The target is Cupin, with the sequence: MKDIEIVPFPPSGYHPLVDFESWRVAVLRPCEDLLPENLNHLQKHLYTDEVFVLLSGKCALYTAGCEEIPGDIVKTEMRLHEVYNVKKGVWHTHTLCEDAEVLIIENQDTGDENSPKYPLSKDMHNRILELEKE

The starting nanobody binder has the sequence: QLQLVESGGGLVQAGGSLRLSCTASGSALKMGWFRQGPGKEREFVAVIYFGSGRTYYVDSVKGRFTISRDNAKNTLYLQMNSLKSEDTAVYYCAAASRGSKDYDYWGKGTRVTVSS

Structure prediction before any mutation:
């Protein structure tokens, strides 16, 4: 093994890049499922915060509180050189422009098995689409 | 290429026990068990994350099934106790490799039949 492991960014979607003991560094790029019109759920992570850092392009984070049922949807437009820490248990999703690259840091033991999903109702989805236009 | 080979399936009466094994040809971030019953879709059963050692189970098997591993032998186990007829399925070992977001390697499966 080399002293420095070099991992190129994959072309689309969410991909873990480095997994070591308890932490993970991943990248998020646009893909079909993440187009605003194709979003179909919110997700929360029961055991990890999720840190987002915008590397290029545009990304908006959408959060809906930490209750059992999602609350009001709030948009946060990411800026370069800022760290956005989505707290564990917070319902969220995101939208990305075509050239967006986002770095993600979270617990290594994060997966569908501990990350509940909540289906977007028509009203919730329309709210996100309205916020995207702003 | 990661290869996964399951063993330990068989016929058992309700209330009985079986232990499934899965040998892996390499390392993974996590390994788990899935099952597919007659006429049903494949469902998650249990997972162990190798970094943290944490385990997660589907609700229907909690308290009855235990997932574990032997790192020296590169082997994953599923201890199945208090078996019920609804546990009848083909059980698949699955692994997620580094750089993969989901399970990207699957075994061929081992059949478990629980007779009433």
């Amino acid at each position: 093994m080399k002293d420095i492991e070099i991992v190129p960014f994959p072309p689309s979607g969410y991909h873990p890049l480095v997994d070591f003991e308890s932490w993970r560094v991943a990248v998020l790029r646009p893909c079909e499922d993440l187009l605003p019109e194709n979003l179909n759920h919110l997700q929360k992570h029961l055991y990890t915060d999720e840190v987002f850092v915008l590397l290029s392009g545009k990304c908006a984070l959408y959060t809906a509180g930490c209750e059992e049922i999602p609350g009001d949807i709030v948009k946060t437009e990411m800026r370069l050189h800022e760290v956005y820490n989505v707290k564990k248990g917070v319902w969220h999703t995101h939208t990305l422009c075509e050239d967006a690259e986002v770095l993600i840091i979270e617990n290594q033991d994060t997966g569908d098995e501990n990350s509940p999903k909540y289906p977007l109702s028509k009203d919730m989805h329309n709210r996100i689409l309205e916020l995207e236009k702003e | 290429q990661l290869q996964l080979v399951e063993s330990g399936g068989g016929l058992v009466q309700a209330g009985g026990s079986l232990r499934l094994s899965c040998t892996a040809s390499g390392s993974a971030l996590k390994m788990g068990w899935f099952r597919q019953g007659p006429g049903k879709e494949r469902e998650f059963v249990a997972v162990i994350y190798f970094g943290s050692g944490r385990t997660y189970y589907v609700d229907s098997v909690k308290g009855r099934f235990t997932i574990s591993r032997d790192n020296a032998k590169n082997t994953l186990y599923l201890q199945m106790n208090s078996l019920k007829s609804e546990d009848t399925a083909v059980y698949y070992c699955a692994a997620a490799s580094r750089g993969s977001k989901d399970y990207d390697y699957w075994g061929k499966g081992t059949r478990v039949t629980v007779s009433s």

Every structure and every effect on binding described here comes from computation, not from experiment.

Can you tell if the binder replacement V47H compromises predicted binding?

Result: Yes, predicted binding is severely compromised. V47 rests against target E113, and with histidine there the binder has no reliable modelled position on the target. The larger, polar ring probably fits poorly in the space valine fills. The starting design remains the reference, the best design so far, from which each mutant is made.

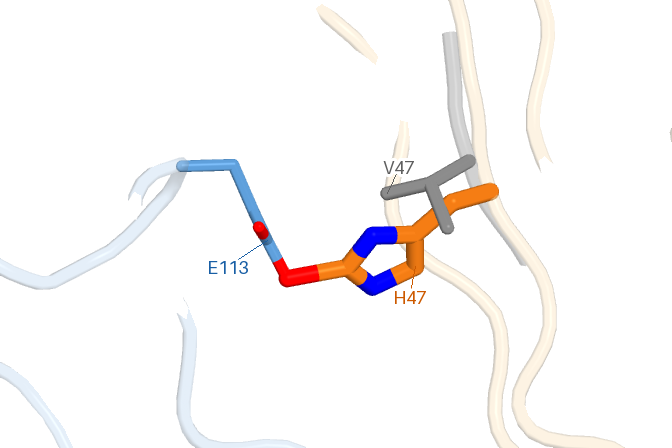
V47H beside target E113, with the old side chain in gray, the new one in orange and the target in blue. The close-ups each come from a single predicted structure, whose polar contacts are dashed; only those that persist from model to model count as bonds in the text.

Does L29I reduce the binder's predicted affinity for the target?

Result: No, predicted affinity increases. Isoleucine lies against target D19 just as leucine does, while elsewhere the backbone of binder G99 gains a hydrogen bond to target H15. The benefit may be indirect, with the differently branched side chain letting the binder settle more favorably. L29I joins the reference.

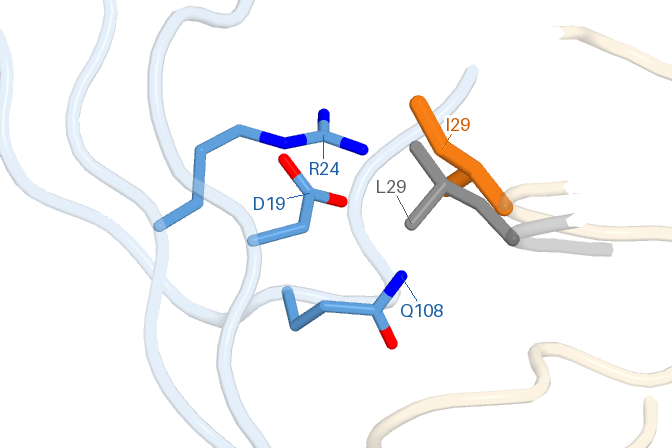
L29I with target D19, R24 and Q108.

Judge the R98T mutant: does modelled binding drop?

Result: Yes, modelled binding drops. R98 forms a salt bridge with target E5 and a hydrogen bond to the backbone of target L17, whereas threonine makes no lasting contact. It lacks the positive charge and probably the reach, and the reference keeps R98.

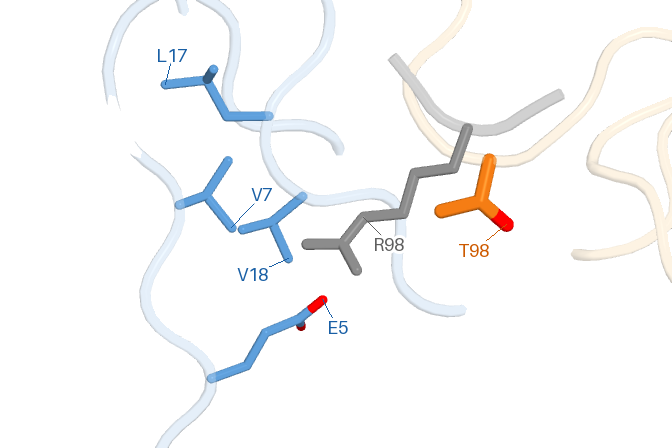
R98T with target E5, V7, L17 and V18.

With G99F, would the binder be expected to hold the target more firmly?

Result: Yes, the predicted hold is firmer. Phenylalanine retains glycine's backbone hydrogen bond to target H15 and adds packing against target V7 and L17. Covering these hydrophobic side chains with a ring plausibly accounts for the gain. G99F is carried forward alongside L29I.

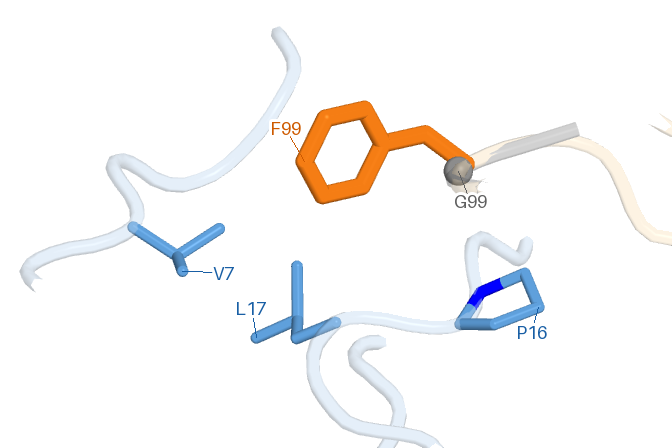
G99F with target V7, P16 and L17.

Can you tell if K101M compromises computed binding?

Result: Yes, computed binding weakens. Lysine touches target Y14, and methionine also reaches target P16 and R24. Binder I29 picks up target P16 too, but binder F99 loses its packing against target L17. That loss, or the missing positive charge, may outweigh the added contacts. K101 stays.

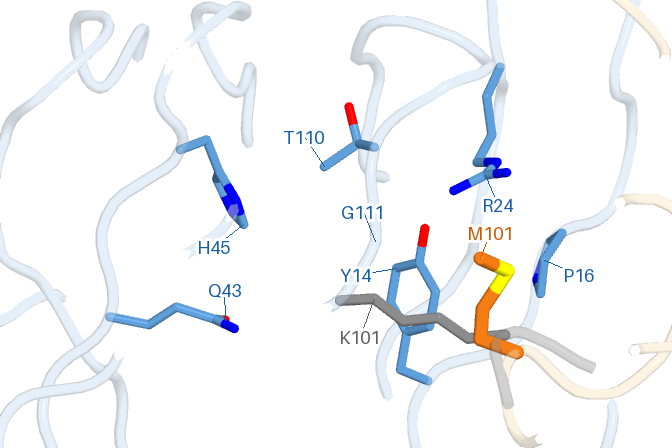
K101M among target residues including Y14, P16 and R24.

Does Y49R reduce the binder's modelled affinity?

Result: Yes, modelled affinity falls sharply. Y49 lies along target Q108, D109 and T110 and hydrogen bonds to target E113 and the backbone of target G111. With arginine, no dependable complex emerges. A positive charge might seem suited to this acidic loop, but a flexible chain apparently cannot stand in for the ring and its hydroxyl. The reference is unchanged.

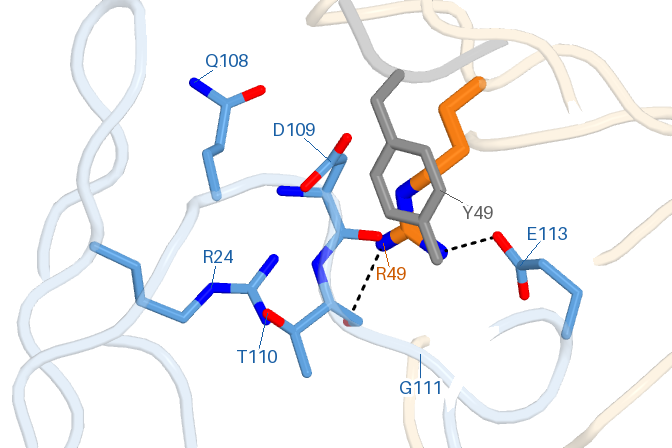
Y49R with target R24, Q108, D109, T110, G111 and E113.

Judge the F99L mutant: does predicted binding drop?

Result: Yes, it is predicted to drop steeply. F99 covers target V7 and L17 and bonds through its backbone to target H15, while the leucine mutant cannot be placed with confidence. Lost packing alone does not explain this, since glycine here supports a complex. Leucine's branched shape may fit badly where a flat ring fits well. F99 is retained.

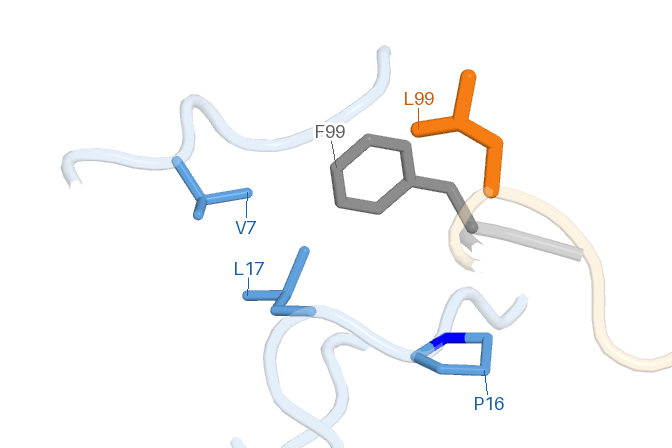
F99L laid onto the earlier design's pose, with target V7, P16 and L17.

With G51N and F99G together, would the modelled hold be firmer?

Result: No, the modelled hold is less firm. Position 51 trades a backbone hydrogen bond to target Q108 for packing against target E21 and a hydrogen bond to its backbone. G99 only grazes target P16 and D19, giving up phenylalanine's contacts with V7, L17 and H15. Contacts also shift at binder I29, Y49, S52 and R54. The earlier G99F result points to the missing ring as a cost, but G51N's own effect is unresolved. Neither replacement is kept.

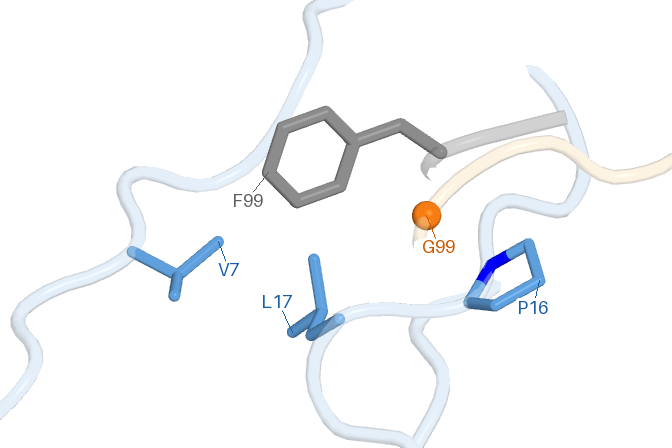
F99G with target V7, P16 and L17.

Can you tell if K101Y compromises predicted binding?

Result: Yes, predicted binding suffers badly. Tyrosine keeps the contact with target Y14 and extends to target T110 and G111, yet binder F99 again parts from target L17. As with methionine, added contact here seems not to repay the lost charge or the disturbance at F99. The reference keeps lysine.

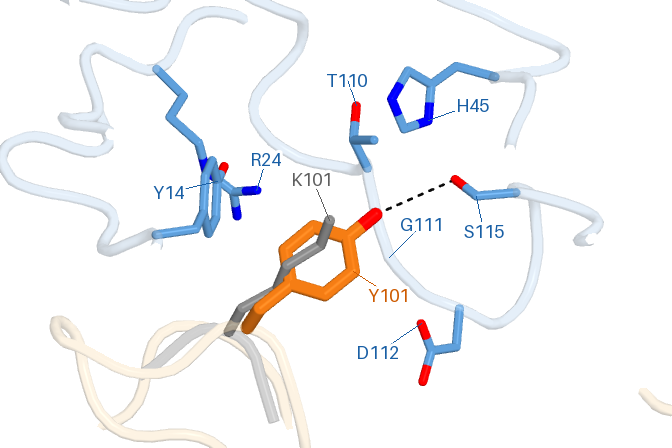
K101Y among target residues including Y14, T110, G111 and D112.

Does Y49F reduce the binder's computed affinity?

Result: Yes, computed affinity decreases greatly. Phenylalanine still lies along target Q108, D109 and T110, but the hydrogen bonds to target E113 and the G111 backbone disappear. Because the side chains differ only by a hydroxyl, this strongly suggests that those bonds supply much of tyrosine's value. Y49 stays.

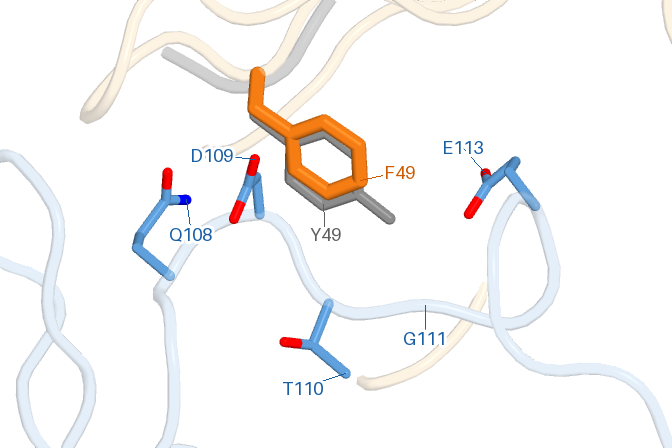
Y49F with target Q108, D109, T110, G111 and E113.

Judge the G51K mutant: does modelled binding drop?

Result: Yes, modelled binding drops a long way. The G51 backbone hydrogen bonds to target Q108, and lysine leaves the binder without a convincing placement. Asparagine is accommodated here in the earlier double mutant, so the trouble may be lysine's length or charge rather than the mere presence of a side chain. Glycine remains.

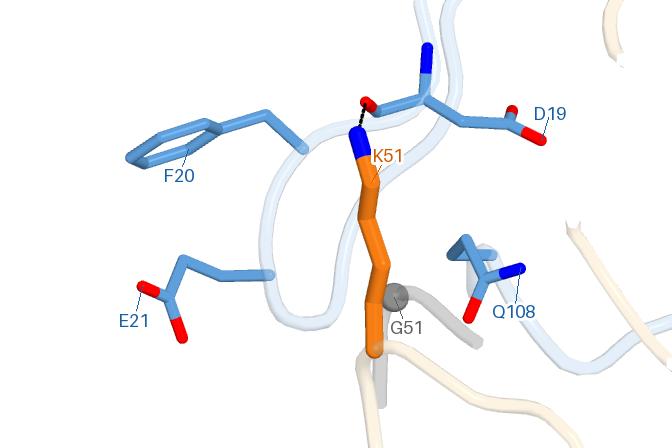
G51K with target D19, F20, E21 and Q108.

With Y49L, would the binder be expected to hold on more firmly?

Result: No, it is expected to hold far less firmly, and its position becomes uncertain. Leucine has no hydroxyl for target G111 and E113 and no flat ring to lay along target Q108 to T110. Hydrophobic bulk alone appears insufficient, and the reference stands.

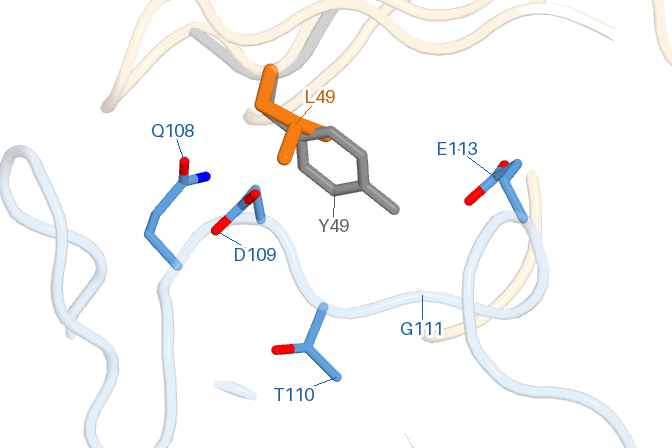
Y49L laid onto the earlier design's pose, with target Q108 to G111 and E113.

Can you tell if Y103V compromises computed binding?

Result: Yes, computed binding is heavily compromised. Y103 both presses against target E113 and hydrogen bonds to it, whereas valine yields no trustworthy complex. Its short, nonpolar side chain cannot make that bond and probably cannot reach the glutamate. Y103 is kept.

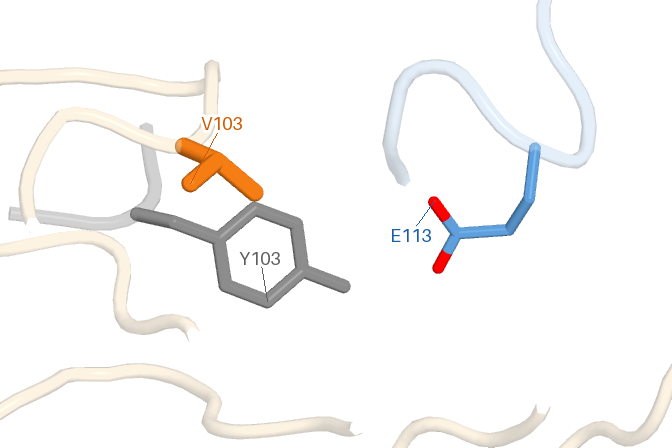
Y103V with target E113.

Do F50L and D104N together reduce predicted affinity?

Result: No, predicted affinity increases. Position 50 only brushes target Q108 before and after, and position 104 has no persistent target contact in either form, so the contacts do not explain the gain. Removing a negative charge could help against an acidic surface, but neither replacement can be credited alone. Both enter the reference.

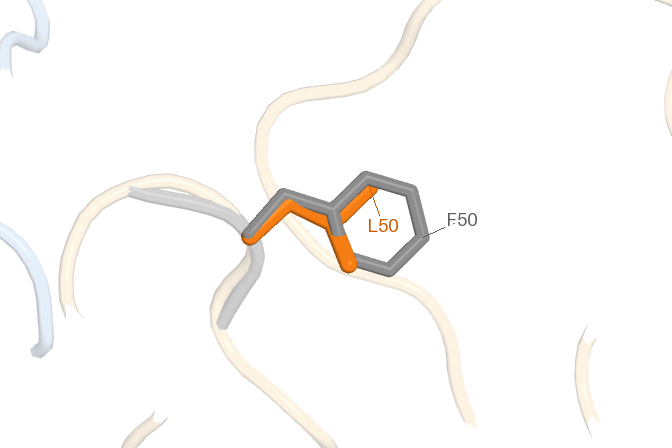
F50L, with no target residue close enough to be drawn.

Judge the Y49N mutant: does computed binding drop?

Result: Yes, computed binding plunges, and no reliable arrangement is found. Asparagine can form hydrogen bonds, but it is probably too short to reach target G111 and E113 as tyrosine does, and it offers little surface to target Q108 to T110. The reference keeps tyrosine.

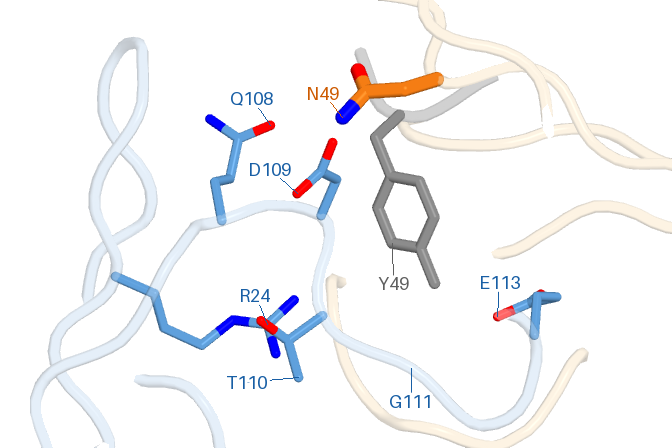
Y49N with target R24, Q108 to G111 and E113.

With Y49R on the reference that now carries L50 and N104, would the predicted hold be firmer?

Result: No, the predicted hold is much weaker. Once again tyrosine's packing and hydrogen bonds along the target loop from Q108 to E113 give way to an uncertain placement. The changes at binder positions 50 and 104 do not rescue arginine, and Y49 stays.

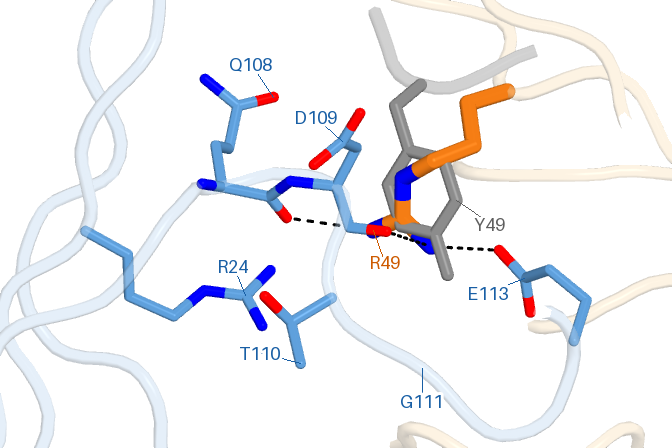
Y49R with target R24, Q108 to G111 and E113.

Can you tell if R54Y compromises modelled binding?

Result: Yes, modelled binding is greatly weakened. R54 lies against target D109 and forms a salt bridge with it, while the tyrosine mutant has no well-defined position. A neutral, rigid ring probably suits this aspartate less well than a flexible, positive side chain. R54 is retained.

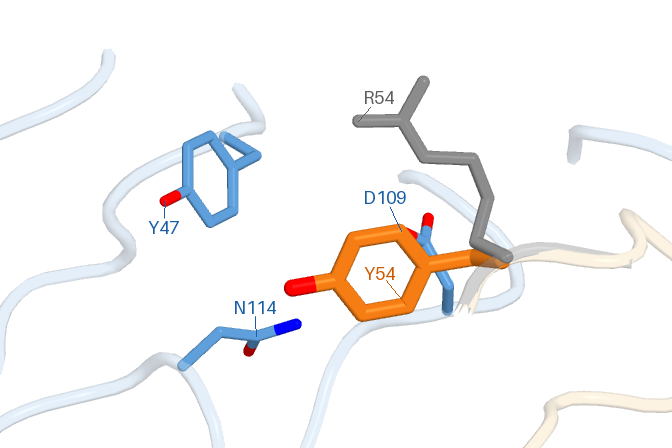
R54Y laid onto the earlier design's pose, with target Y47, D109 and N114.

Do I29S and R54K together reduce predicted affinity?

Result: No, predicted affinity seems about steady. S29 keeps the backbone hydrogen bond to target Q108 but loses isoleucine's packing against target P16 and D19. K54 still touches target D109, though without the salt bridge. The contacts do not show why these losses cost so little; lysine's retained charge may help, but the replacements are not tested separately. The reference is unchanged.

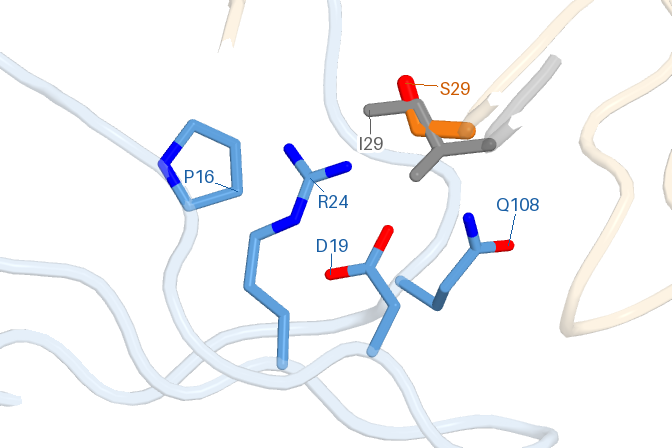
I29S with target P16, D19, R24 and Q108.

The best design overall carries L29I, F50L, G99F and D104N, and is predicted to bind far better than the start, with a confidently modelled interface. Its sequence is: QLQLVESGGGLVQAGGSLRLSCTASGSAIKMGWFRQGPGKEREFVAVIYLGSGRTYYVDSVKGRFTISRDNAKNTLYLQMNSLKSEDTAVYYCAAASRFSKDYNYWGKGTRVTVSS

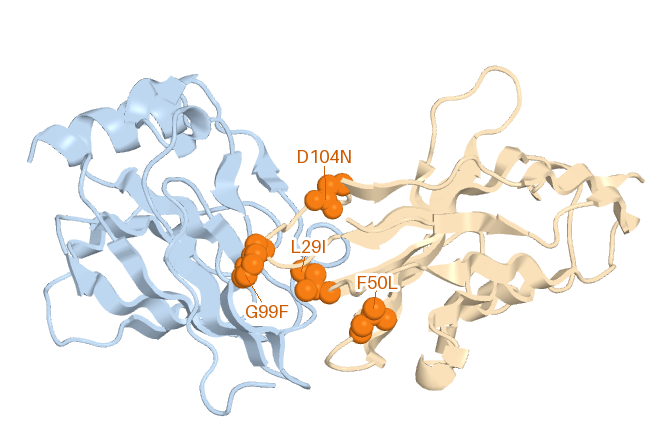
The whole final complex, with the target in pale blue, the binder in pale orange and the side chains that differ from the start as orange spheres.

The predictions favor a binder that grips the target's acidic loop from Q108 to N114. Binder position 49 needs tyrosine, with its ring along the loop and its hydroxyl bonding to target G111 and E113. Target E113 is also met by binder Y103 and the compact V47, both strongly preferred to the alternatives tried, and by binder K30 and F44, which are untested. A flexible, positive side chain at binder position 54 suits target D109. Binder G51 and the untested S52 and Y56 add hydrogen bonds along the same loop.

Near the target's N terminus, the predictions favor binder R98 for target E5, the ring of binder F99 over target V7 and L17, and binder K101 beside target Y14. Isoleucine is preferred to leucine at binder position 29, and binder L50 and N104 are supported only as a pair.

They disfavor every replacement tried at binder Y49, even phenylalanine, along with histidine at 47, lysine at 51, tyrosine at 54, threonine at 98, leucine at 99 and valine at 103. Methionine and tyrosine at 101 are also best avoided, since both touch more of the target yet weaken predicted binding.